The binder covers a patch of the FeS cluster biogenesis domain-containing protein from Eubacteriales where a stretch rich in glycine and cysteine lies beside a loop carrying charged side chains and a phenylalanine. The binder itself is a nanobody.

Target sequence: MNIKIEPTVFAELKDAMTKEGKTAARFYASGCGCKGPVFDISFDHVKEDDVVEEFEGTKFVYEKDFAAALKAPEIIKTENGFAVKRSACGC

Starting nanobody: QVQLVETGGGLVQPGGSLRLSCTASGFTSSNYYMTWYRQAPGKQRELVAVITITSGYANYTDSVRGRFTISRDNTKNMVYLQMNSLKPEDTAVYYCNVDSSSSWGQGTQVTVSS

Structure prediction before any mutation:
């Protein structure tokens, strides 16, 4: 997994995770986009069946079945929290 | 080589039901997700539903939520799309896919017409 995140967004993510008392950032599928599953970020603890990736001292977790969708996620800040940047819905 | 075979399409009246089947082979991963896409004439292919093969998590695009159900068989060799309460706007060629890859089957035609 090759995570792309702006340094200021990463600092905000780490602060938010600490304020929630959590130890990992979880990629979870939140819906269907036009080109594939859509992922958001929740804060959680590591669970038994998680894939665990460490990025700059922070744990990121996701479900094994989504590994192909999460090879190079770009994490952005949204109005509702943190998410994986979606591909443009081209027409 | 990933090979995808879609079956179960046909002609139905509005309000009718169909069950599509997908067989995927030619890959070695035991951890993957399956998707159903559809493509109406003159439109781009759109995602309809997703299922994770190991955990069975499923999700849907809003236009089919509550009408379509994605599922997998006990051996994880086949994935299904149960389509209920079909509407004319569901008319399309339906495709399944593994891990949103660039490999495609022939698809199966679904036509909803009175």
């Amino acid at each position: 997994m090759n995570i792309k995140i702006e340094p200021t967004v990463f600092a905000e993510l780490k602060d938010a995770m600490t304020k929630e008392g959590k130890t990992a950032a979880r990629f979870y599928a939140s819906g269907c986009g036009c080109k594939g599953p859509v992922f958001d970020i929740s804060f959680d603890h590591v669970k038994e069946d998680d894939v665990v990736e460490e990025f700059e001292g922070t744990k990121f977790v996701y479900e094994k079945d989504f590994a192909a969708a999460l090879k190079a996620p770009e994490i952005i800040k949204t109005e509702n929290g943190f998410a994986v940047k979606r591909s443009a819905c081209g027409c | 080589q990933v090979q995808l075979v879609e079956t179960g399409g046909g002609l139905v009246q509005p309000g009718g039901s169909l069950r599509l089947s997908c067989t995927a082979s030619g890959f070695t991963s035991s951890n993957y997700y399956m998707t159903w896409y559809r493509q109406a004439p003159g439109k781009q292919r759109e995602l309809v539903a997703v299922i994770t093969i190991t955990s069975g998590y499923a999700n849907y695009t809003d236009s089919v939520r509550g009408r379509f159900t994605i599922s997998r068989d006990n051996t994880k060799n086949m994935v299904y799309l149960q389509m209920n309460s079909l509407k004319p706007e569901d008319t399309a060629v339906y495709y399944c896919n593994v891990d949103s890859s660039s490999s495609w089957g022939q698809g199966t035609q679904v036509t909803v017409s009175s």

Residues are numbered sequentially along each chain, not by an antibody scheme. All structures and binding effects described here are computed, and none has been measured.

At the start, the nanobody's CDR2 loop hydrogen-bonds to the target's Glu63 and Asp65, while Tyr33 in CDR1 rests against target Pro37, Phe66 and Ala69. Each mutant is built on the current lead, the best design so far, and compared with it.

## Mutant 1: positions 50 and 55

What happens with alanine in place of Val50 and threonine in place of Ser55, both in CDR2? Predicted affinity falls sharply, and the starting design remains the current lead.

Val50 lies against target Cys32, and Ser55 hydrogen-bonds to target Glu63 and Asp65. The mutant cannot be placed reliably on the target, so its contacts are unknown and either change could be responsible.

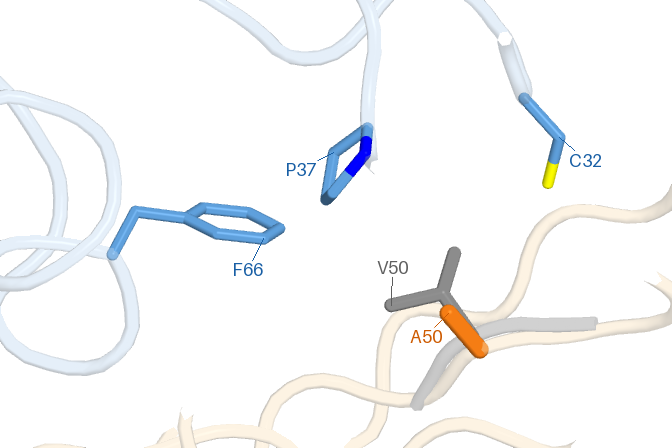
Alanine in place of Val50, overlaid on the earlier pose, with the old side chain gray, the new one orange and target Cys32, Pro37 and Phe66 blue. Dashes in these pictures mark polar contacts in a single prediction; the discussion ignores those that don't recur across predictions.

## Mutant 2: positions 57 and 59

How does CDR2 fare with threonine in place of Tyr57 and leucine in place of Asn59? This mutant is expected to be a stronger binder and becomes the current lead.

Tyr57 touches target Ala29 and Phe66 and hydrogen-bonds to the Ala29 backbone; threonine bonds to target Glu63 instead. Leucine keeps the asparagine's contact with target Gly31 and adds Ala29, while binder Thr54 now reaches target Lys64. A hydroxyl facing an acid and a hydrocarbon facing small nonpolar residues are both plausible sources of the gain.

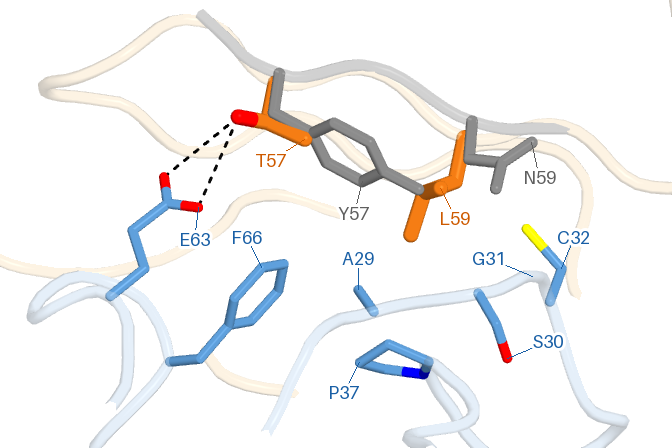
Threonine in place of Tyr57 and leucine in place of Asn59, with target Ala29, Gly31, Glu63 and Phe66.

## Mutant 3: positions 31 and 54

What follows from tyrosine in place of Asn31 in CDR1 and asparagine in place of Thr54 in CDR2? Predicted affinity rises, and both changes are carried forward.

Position 31 still leans on target Lys64, whose long carbon chain may suit an aromatic ring. Asn54 keeps the threonine's hydrogen bonds to target Asp65 and rests against that residue instead of Lys64. Binder Thr52 loses its hold on target Glu63, yet the pair of changes comes out ahead.

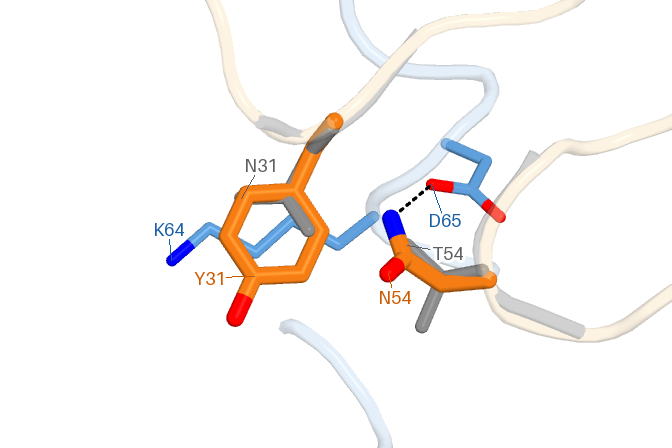
Tyrosine in place of Asn31 and asparagine in place of Thr54, beside target Lys64 and Asp65.

## Mutant 4: positions 54 and 59

What if two starting residues return, with threonine in place of Asn54 and asparagine in place of Leu59? The result is a predicted loss, so the current lead stands.

Position 54 still bonds to target Asp65, and position 59 still touches target Ala29 and Gly31. Elsewhere, binder Gln44 leaves target Cys91, while binder Leu47 and Val50 pick up target Gly33 and Pro37. These shifts do not clearly explain the loss.

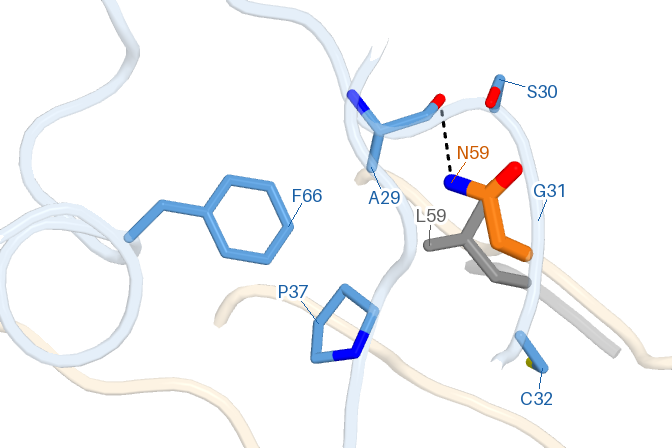
Asparagine in place of Leu59, near target Ala29, Ser30 and Gly31.

## Mutant 5: positions 31 and 33

How does CDR1 respond to tryptophan in place of Tyr31 and isoleucine in place of Tyr33? The mutant is expected to be a much weaker binder and is set aside.

Tryptophan keeps the contact with target Lys64 and adds Asp65. Isoleucine meets target Pro37 and Phe66 but misses Ala69, suggesting that it covers this nonpolar patch less fully than tyrosine. Other contacts vanish too, including that of binder Val50 with target Phe66 and the hydrogen bond from binder Gln44 to target Gly90.

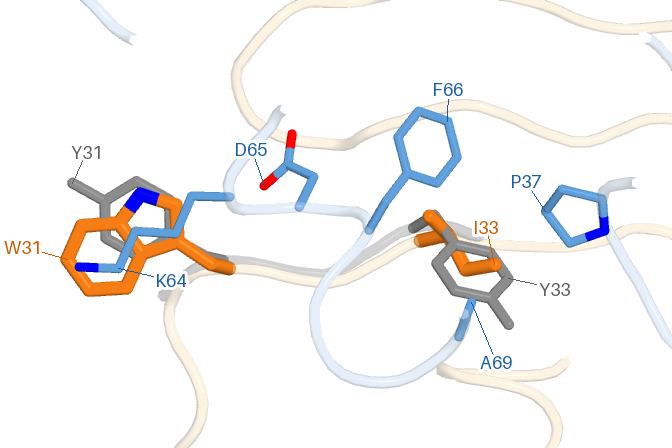
Tryptophan in place of Tyr31 and isoleucine in place of Tyr33, with target Pro37, Lys64, Phe66 and Ala69.

## Mutant 6: positions 33 and 100

What about histidine in place of Tyr33, together with glycine in place of Ser100 in CDR3? The predicted loss is large, and neither change is kept.

Histidine hydrogen-bonds to the backbone of target Asp65 and still touches Phe66, but gives up Pro37 and Ala69. Ser100 only grazes target Lys35, Gly36 and Pro37, and glycine makes no lasting contact. Binder Gln44 again loses its bond to target Gly90. The new hydrogen bonds apparently cannot make up for what is lost.

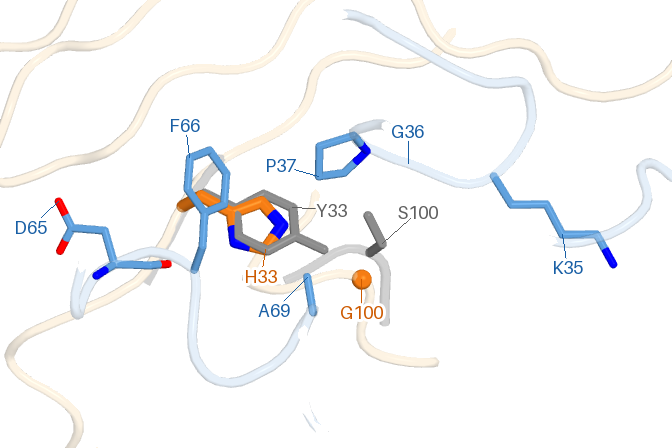
Histidine in place of Tyr33 and glycine in place of Ser100, with target Lys35, Pro37, Asp65 and Phe66.

## Mutant 7: positions 54 and 57

Where do threonine in place of Asn54 and alanine in place of Thr57 take the design? Predicted affinity falls far below that of the current lead, which stays.

No dependable model of the complex emerges. Threonine at 54 bonds to target Asp65 in earlier designs, whereas alanine lacks the hydroxyl that Thr57 offers target Glu63. That makes position 57 a reasonable suspect, though it is not tested alone.

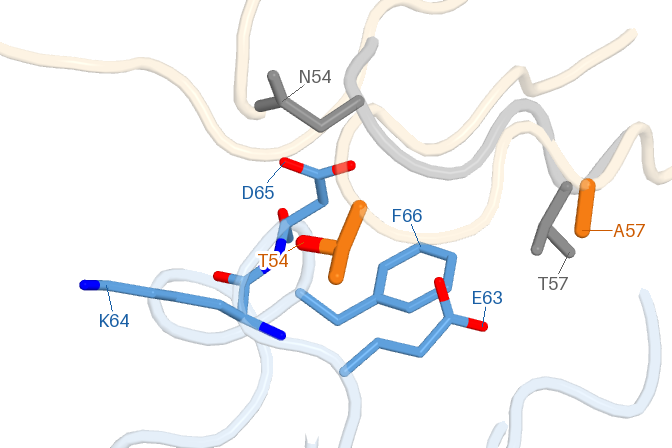
Threonine in place of Asn54 and alanine in place of Thr57, overlaid on the earlier pose beside target Glu63 and Asp65.

## Mutant 8: positions 32 and 33

What comes of lysine in place of Tyr32 and tryptophan in place of Tyr33? A large predicted loss rules this mutant out.

Its position on the target is uncertain. Tyr32 bonds to target Asp65 through its backbone, which lysine could in principle also do. Tryptophan may be too bulky for the spot Tyr33 occupies, or losing the ring at 32 may unsettle CDR1.

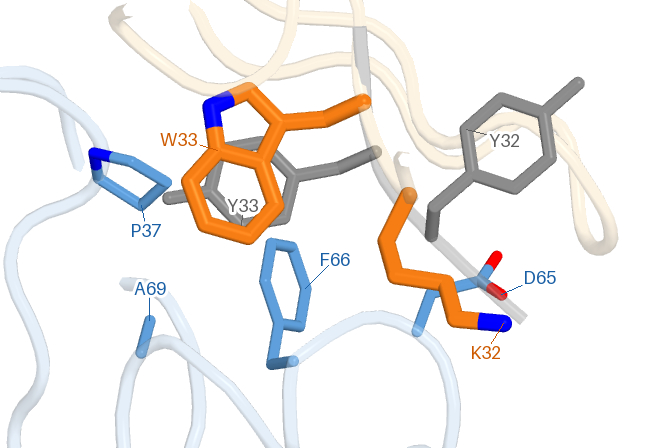
Lysine in place of Tyr32 and tryptophan in place of Tyr33, with target Pro37, Asp65, Phe66 and Ala69.

## Mutant 9: positions 33 and 54

How does the nanobody do with arginine in place of both Tyr33 and Asn54? It is expected to bind far more weakly, and the current lead is unchanged.

Positive charge might seem to suit target Asp65, the partner of Asn54, but no convincing bound arrangement is found. One possible cost is putting a charge where Tyr33 meets the target's nonpolar Pro37, Phe66 and Ala69.

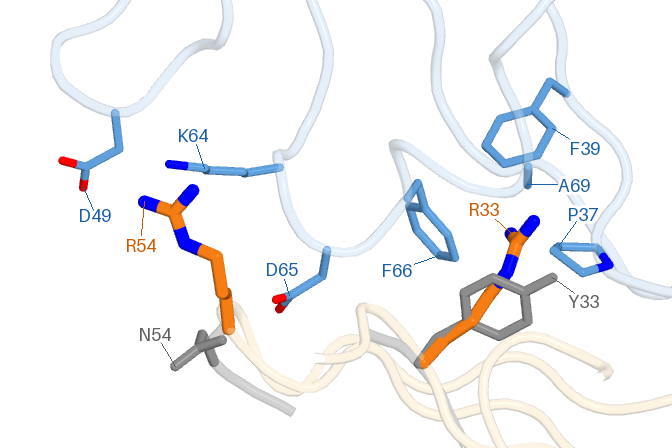
Arginine in place of Tyr33 and Asn54, overlaid on the earlier pose with target Pro37, Asp65, Phe66 and Ala69.

## Mutant 10: positions 53 and 59

What is the effect of valine in place of Ile53 and phenylalanine in place of Leu59, both in CDR2? Predicted affinity falls, and the changes are dropped.

Valine preserves the backbone hydrogen bond to target Asp65. Phenylalanine keeps target Ala29 but trades Gly31 for Phe66. Meanwhile, binder Val50 shifts from target Phe66 to Pro37, and binder Thr57 loses its bond to target Glu63, so the ring may be crowding its neighbours.

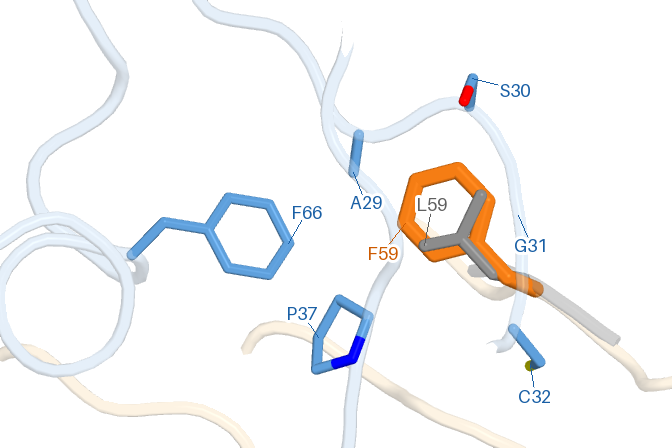
Phenylalanine in place of Leu59, near target Ala29, Gly31 and Phe66.

## Mutant 11: positions 33 and 52

What if arginine in place of Tyr33 is paired with valine in place of Thr52 in CDR2? The predicted loss is large, and the current lead holds.

Thr52 sits against target Asp65 and Phe66, and valine is similar in size but has no hydroxyl. With no trustworthy structure to inspect, the arginine shared with mutant 9 draws suspicion, although valine may contribute.

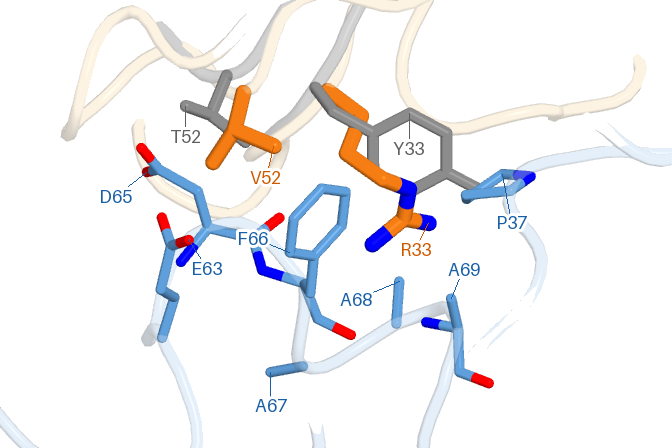
Arginine in place of Tyr33 and valine in place of Thr52, overlaid on the earlier pose with target Pro37, Asp65 and Phe66.

## Mutant 12: positions 32 and 100

How do histidine in place of Tyr32 and glutamate in place of Ser100 play out? This is expected to be a far weaker binder, and it is discarded.

In the current lead, these positions supply a backbone bond to target Asp65 and a light touch on target Lys35 through Pro37. Glutamate might have paired with that lysine, but the mutant's placement is too uncertain to explain the result.

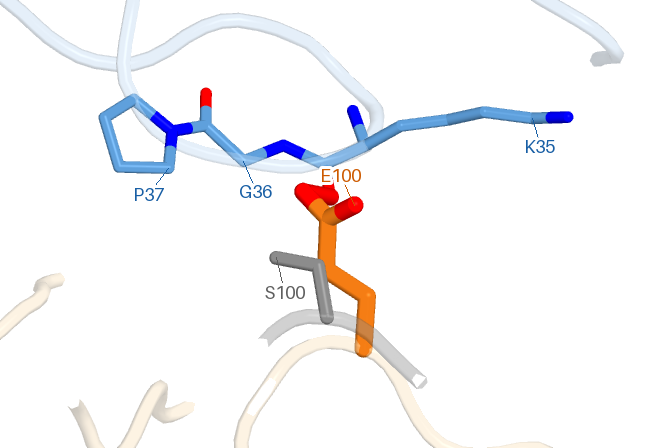
Glutamate in place of Ser100, beside target Lys35, Gly36 and Pro37.

## Mutant 13: positions 31 and 52

What results from tryptophan in place of Tyr31 and glutamate in place of Thr52? Predicted affinity drops steeply, so neither change goes forward.

Tyr31 rests on target Lys64, and Thr52 on target Asp65 and Phe66; their replacements cannot be located with confidence. Glutamate would bring negative charge close to the target's Glu63 and Asp65, making repulsion a plausible cause.

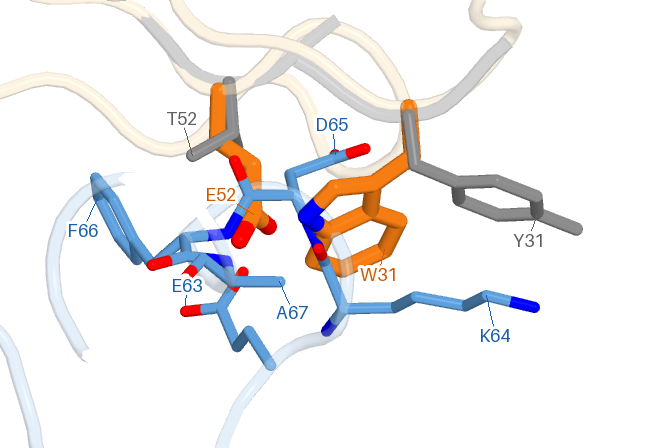
Tryptophan in place of Tyr31 and glutamate in place of Thr52, overlaid on the earlier pose with target Glu63, Lys64 and Asp65.

## Mutant 14: positions 31 and 55

What do lysine in place of Tyr31 and histidine in place of Ser55 bring? They bring a large predicted loss, leaving the current lead as it is.

Lysine would face the like charge of target Lys64, and histidine may not reproduce the serine's hydrogen bond to target Glu63. Both ideas are conjecture, since the modelled complex is unreliable.

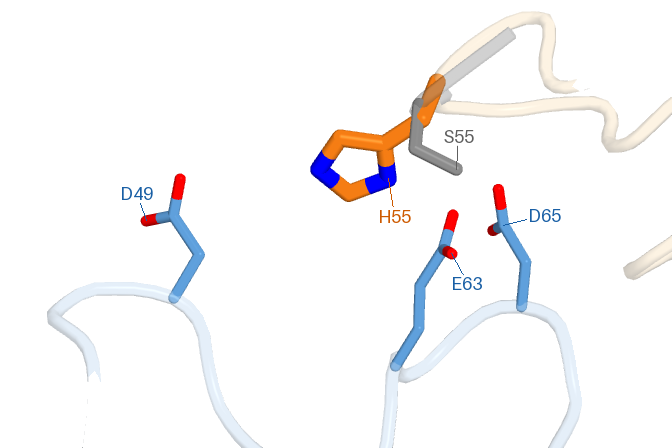
Histidine in place of Ser55, near target Asp49, Glu63 and Asp65.

## Mutant 15: positions 31 and 99

How does the design take glutamine in place of Tyr31 and, in CDR3, leucine in place of Asp99? It is expected to be a much weaker binder and is not retained.

Glutamine still touches target Lys64, but leucine only brushes target Ala68, where Asp99 rests. Binder Gln44 loses target Gly90 and Cys91, and binder Val50 loses target Phe66. New contacts, including a restored bond from binder Thr52 to target Glu63, seem not to compensate.

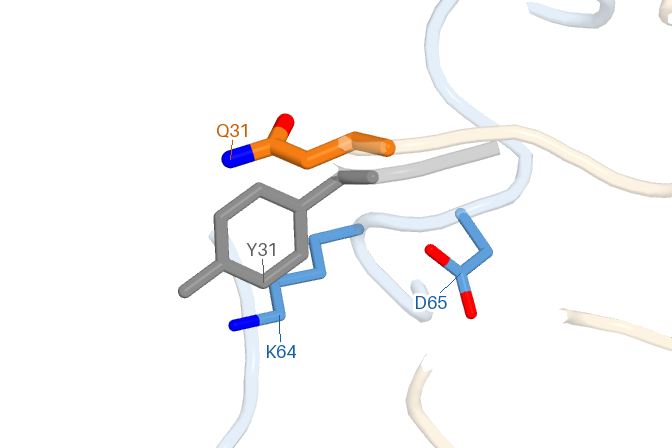
Glutamine in place of Tyr31, beside target Lys64 and Asp65.

## Mutant 16: positions 52 and 55

What happens with alanine in place of Thr52 and lysine in place of Ser55? Predicted affinity rises, and this mutant becomes the current lead.

Alanine keeps the contacts with target Asp65 and Phe66. Lysine gives up the serine's hydrogen bond to target Glu63 but lies against both Glu63 and Asp49, where its positive charge is probably welcome, and the backbone bond to Asp65 survives. Binder Tyr33 gains a backbone bond to target Asp65, and binder Val50 and Thr57 reach target Pro37 and Phe66, respectively. The smaller residue at 52 may let the loops settle closer, though the two changes cannot be separated.

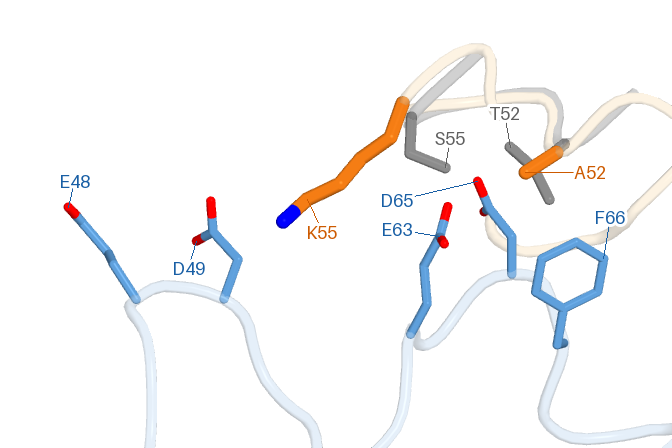
Alanine in place of Thr52 and lysine in place of Ser55, with target Asp49, Glu63, Asp65 and Phe66.

## What this target wants

Mutant 16 is the best design overall, with a confidently modelled interface and a large predicted gain over the start. It carries Tyr31, Ala52, Asn54, Lys55, Thr57 and Leu59.

Final nanobody: QVQLVETGGGLVQPGGSLRLSCTASGFTSSYYYMTWYRQAPGKQRELVAVIAINKGTALYTDSVRGRFTISRDNTKNMVYLQMNSLKPEDTAVYYCNVDSSSSWGQGTQVTVSS

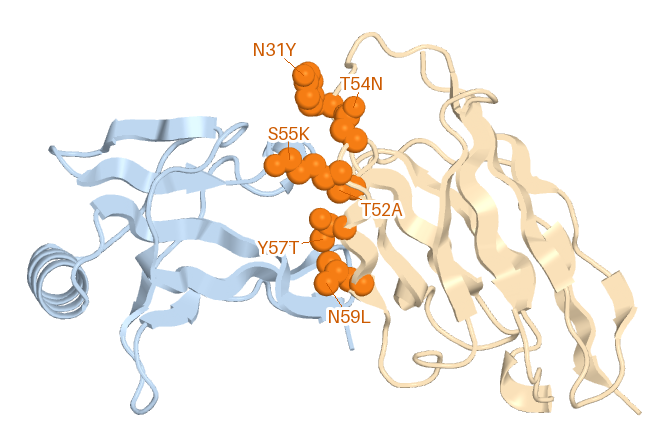
The whole final complex, with the target pale blue, the binder pale orange and side chains that differ from the start as orange spheres.

The predictions favor a binder that surrounds target Asp65 with hydrogen bonds, here from the backbone of binder positions 32, 33 and 53 to 55 and the side chain of Asn54. Next to these, they favor tyrosine at 33, spanning target Pro37, Phe66 and Ala69. Every mutant that replaces it, whether with isoleucine, histidine, tryptophan or arginine, shows a large predicted loss.

In CDR2, the favored pattern is a small residue at 52, lysine at 55 facing target Asp49 and Glu63, a compact hydroxyl side chain at 57 for Glu63, and leucine at 59 over target Ala29 to Gly31. Around this core, binder Tyr31 rests on target Lys64, binder Val50 on target Pro37 and Phe66, and binder Asp99 on target Ala68, while framework Gln44 bonds to target Gly90.

The predictions argue against an acid at 52, a bulky ring at 59, alanine at 50 or 57, and replacing the binder's tyrosines at 31 to 33. Because every change is tested alongside another, these preferences are firmer for the combinations than for any single residue.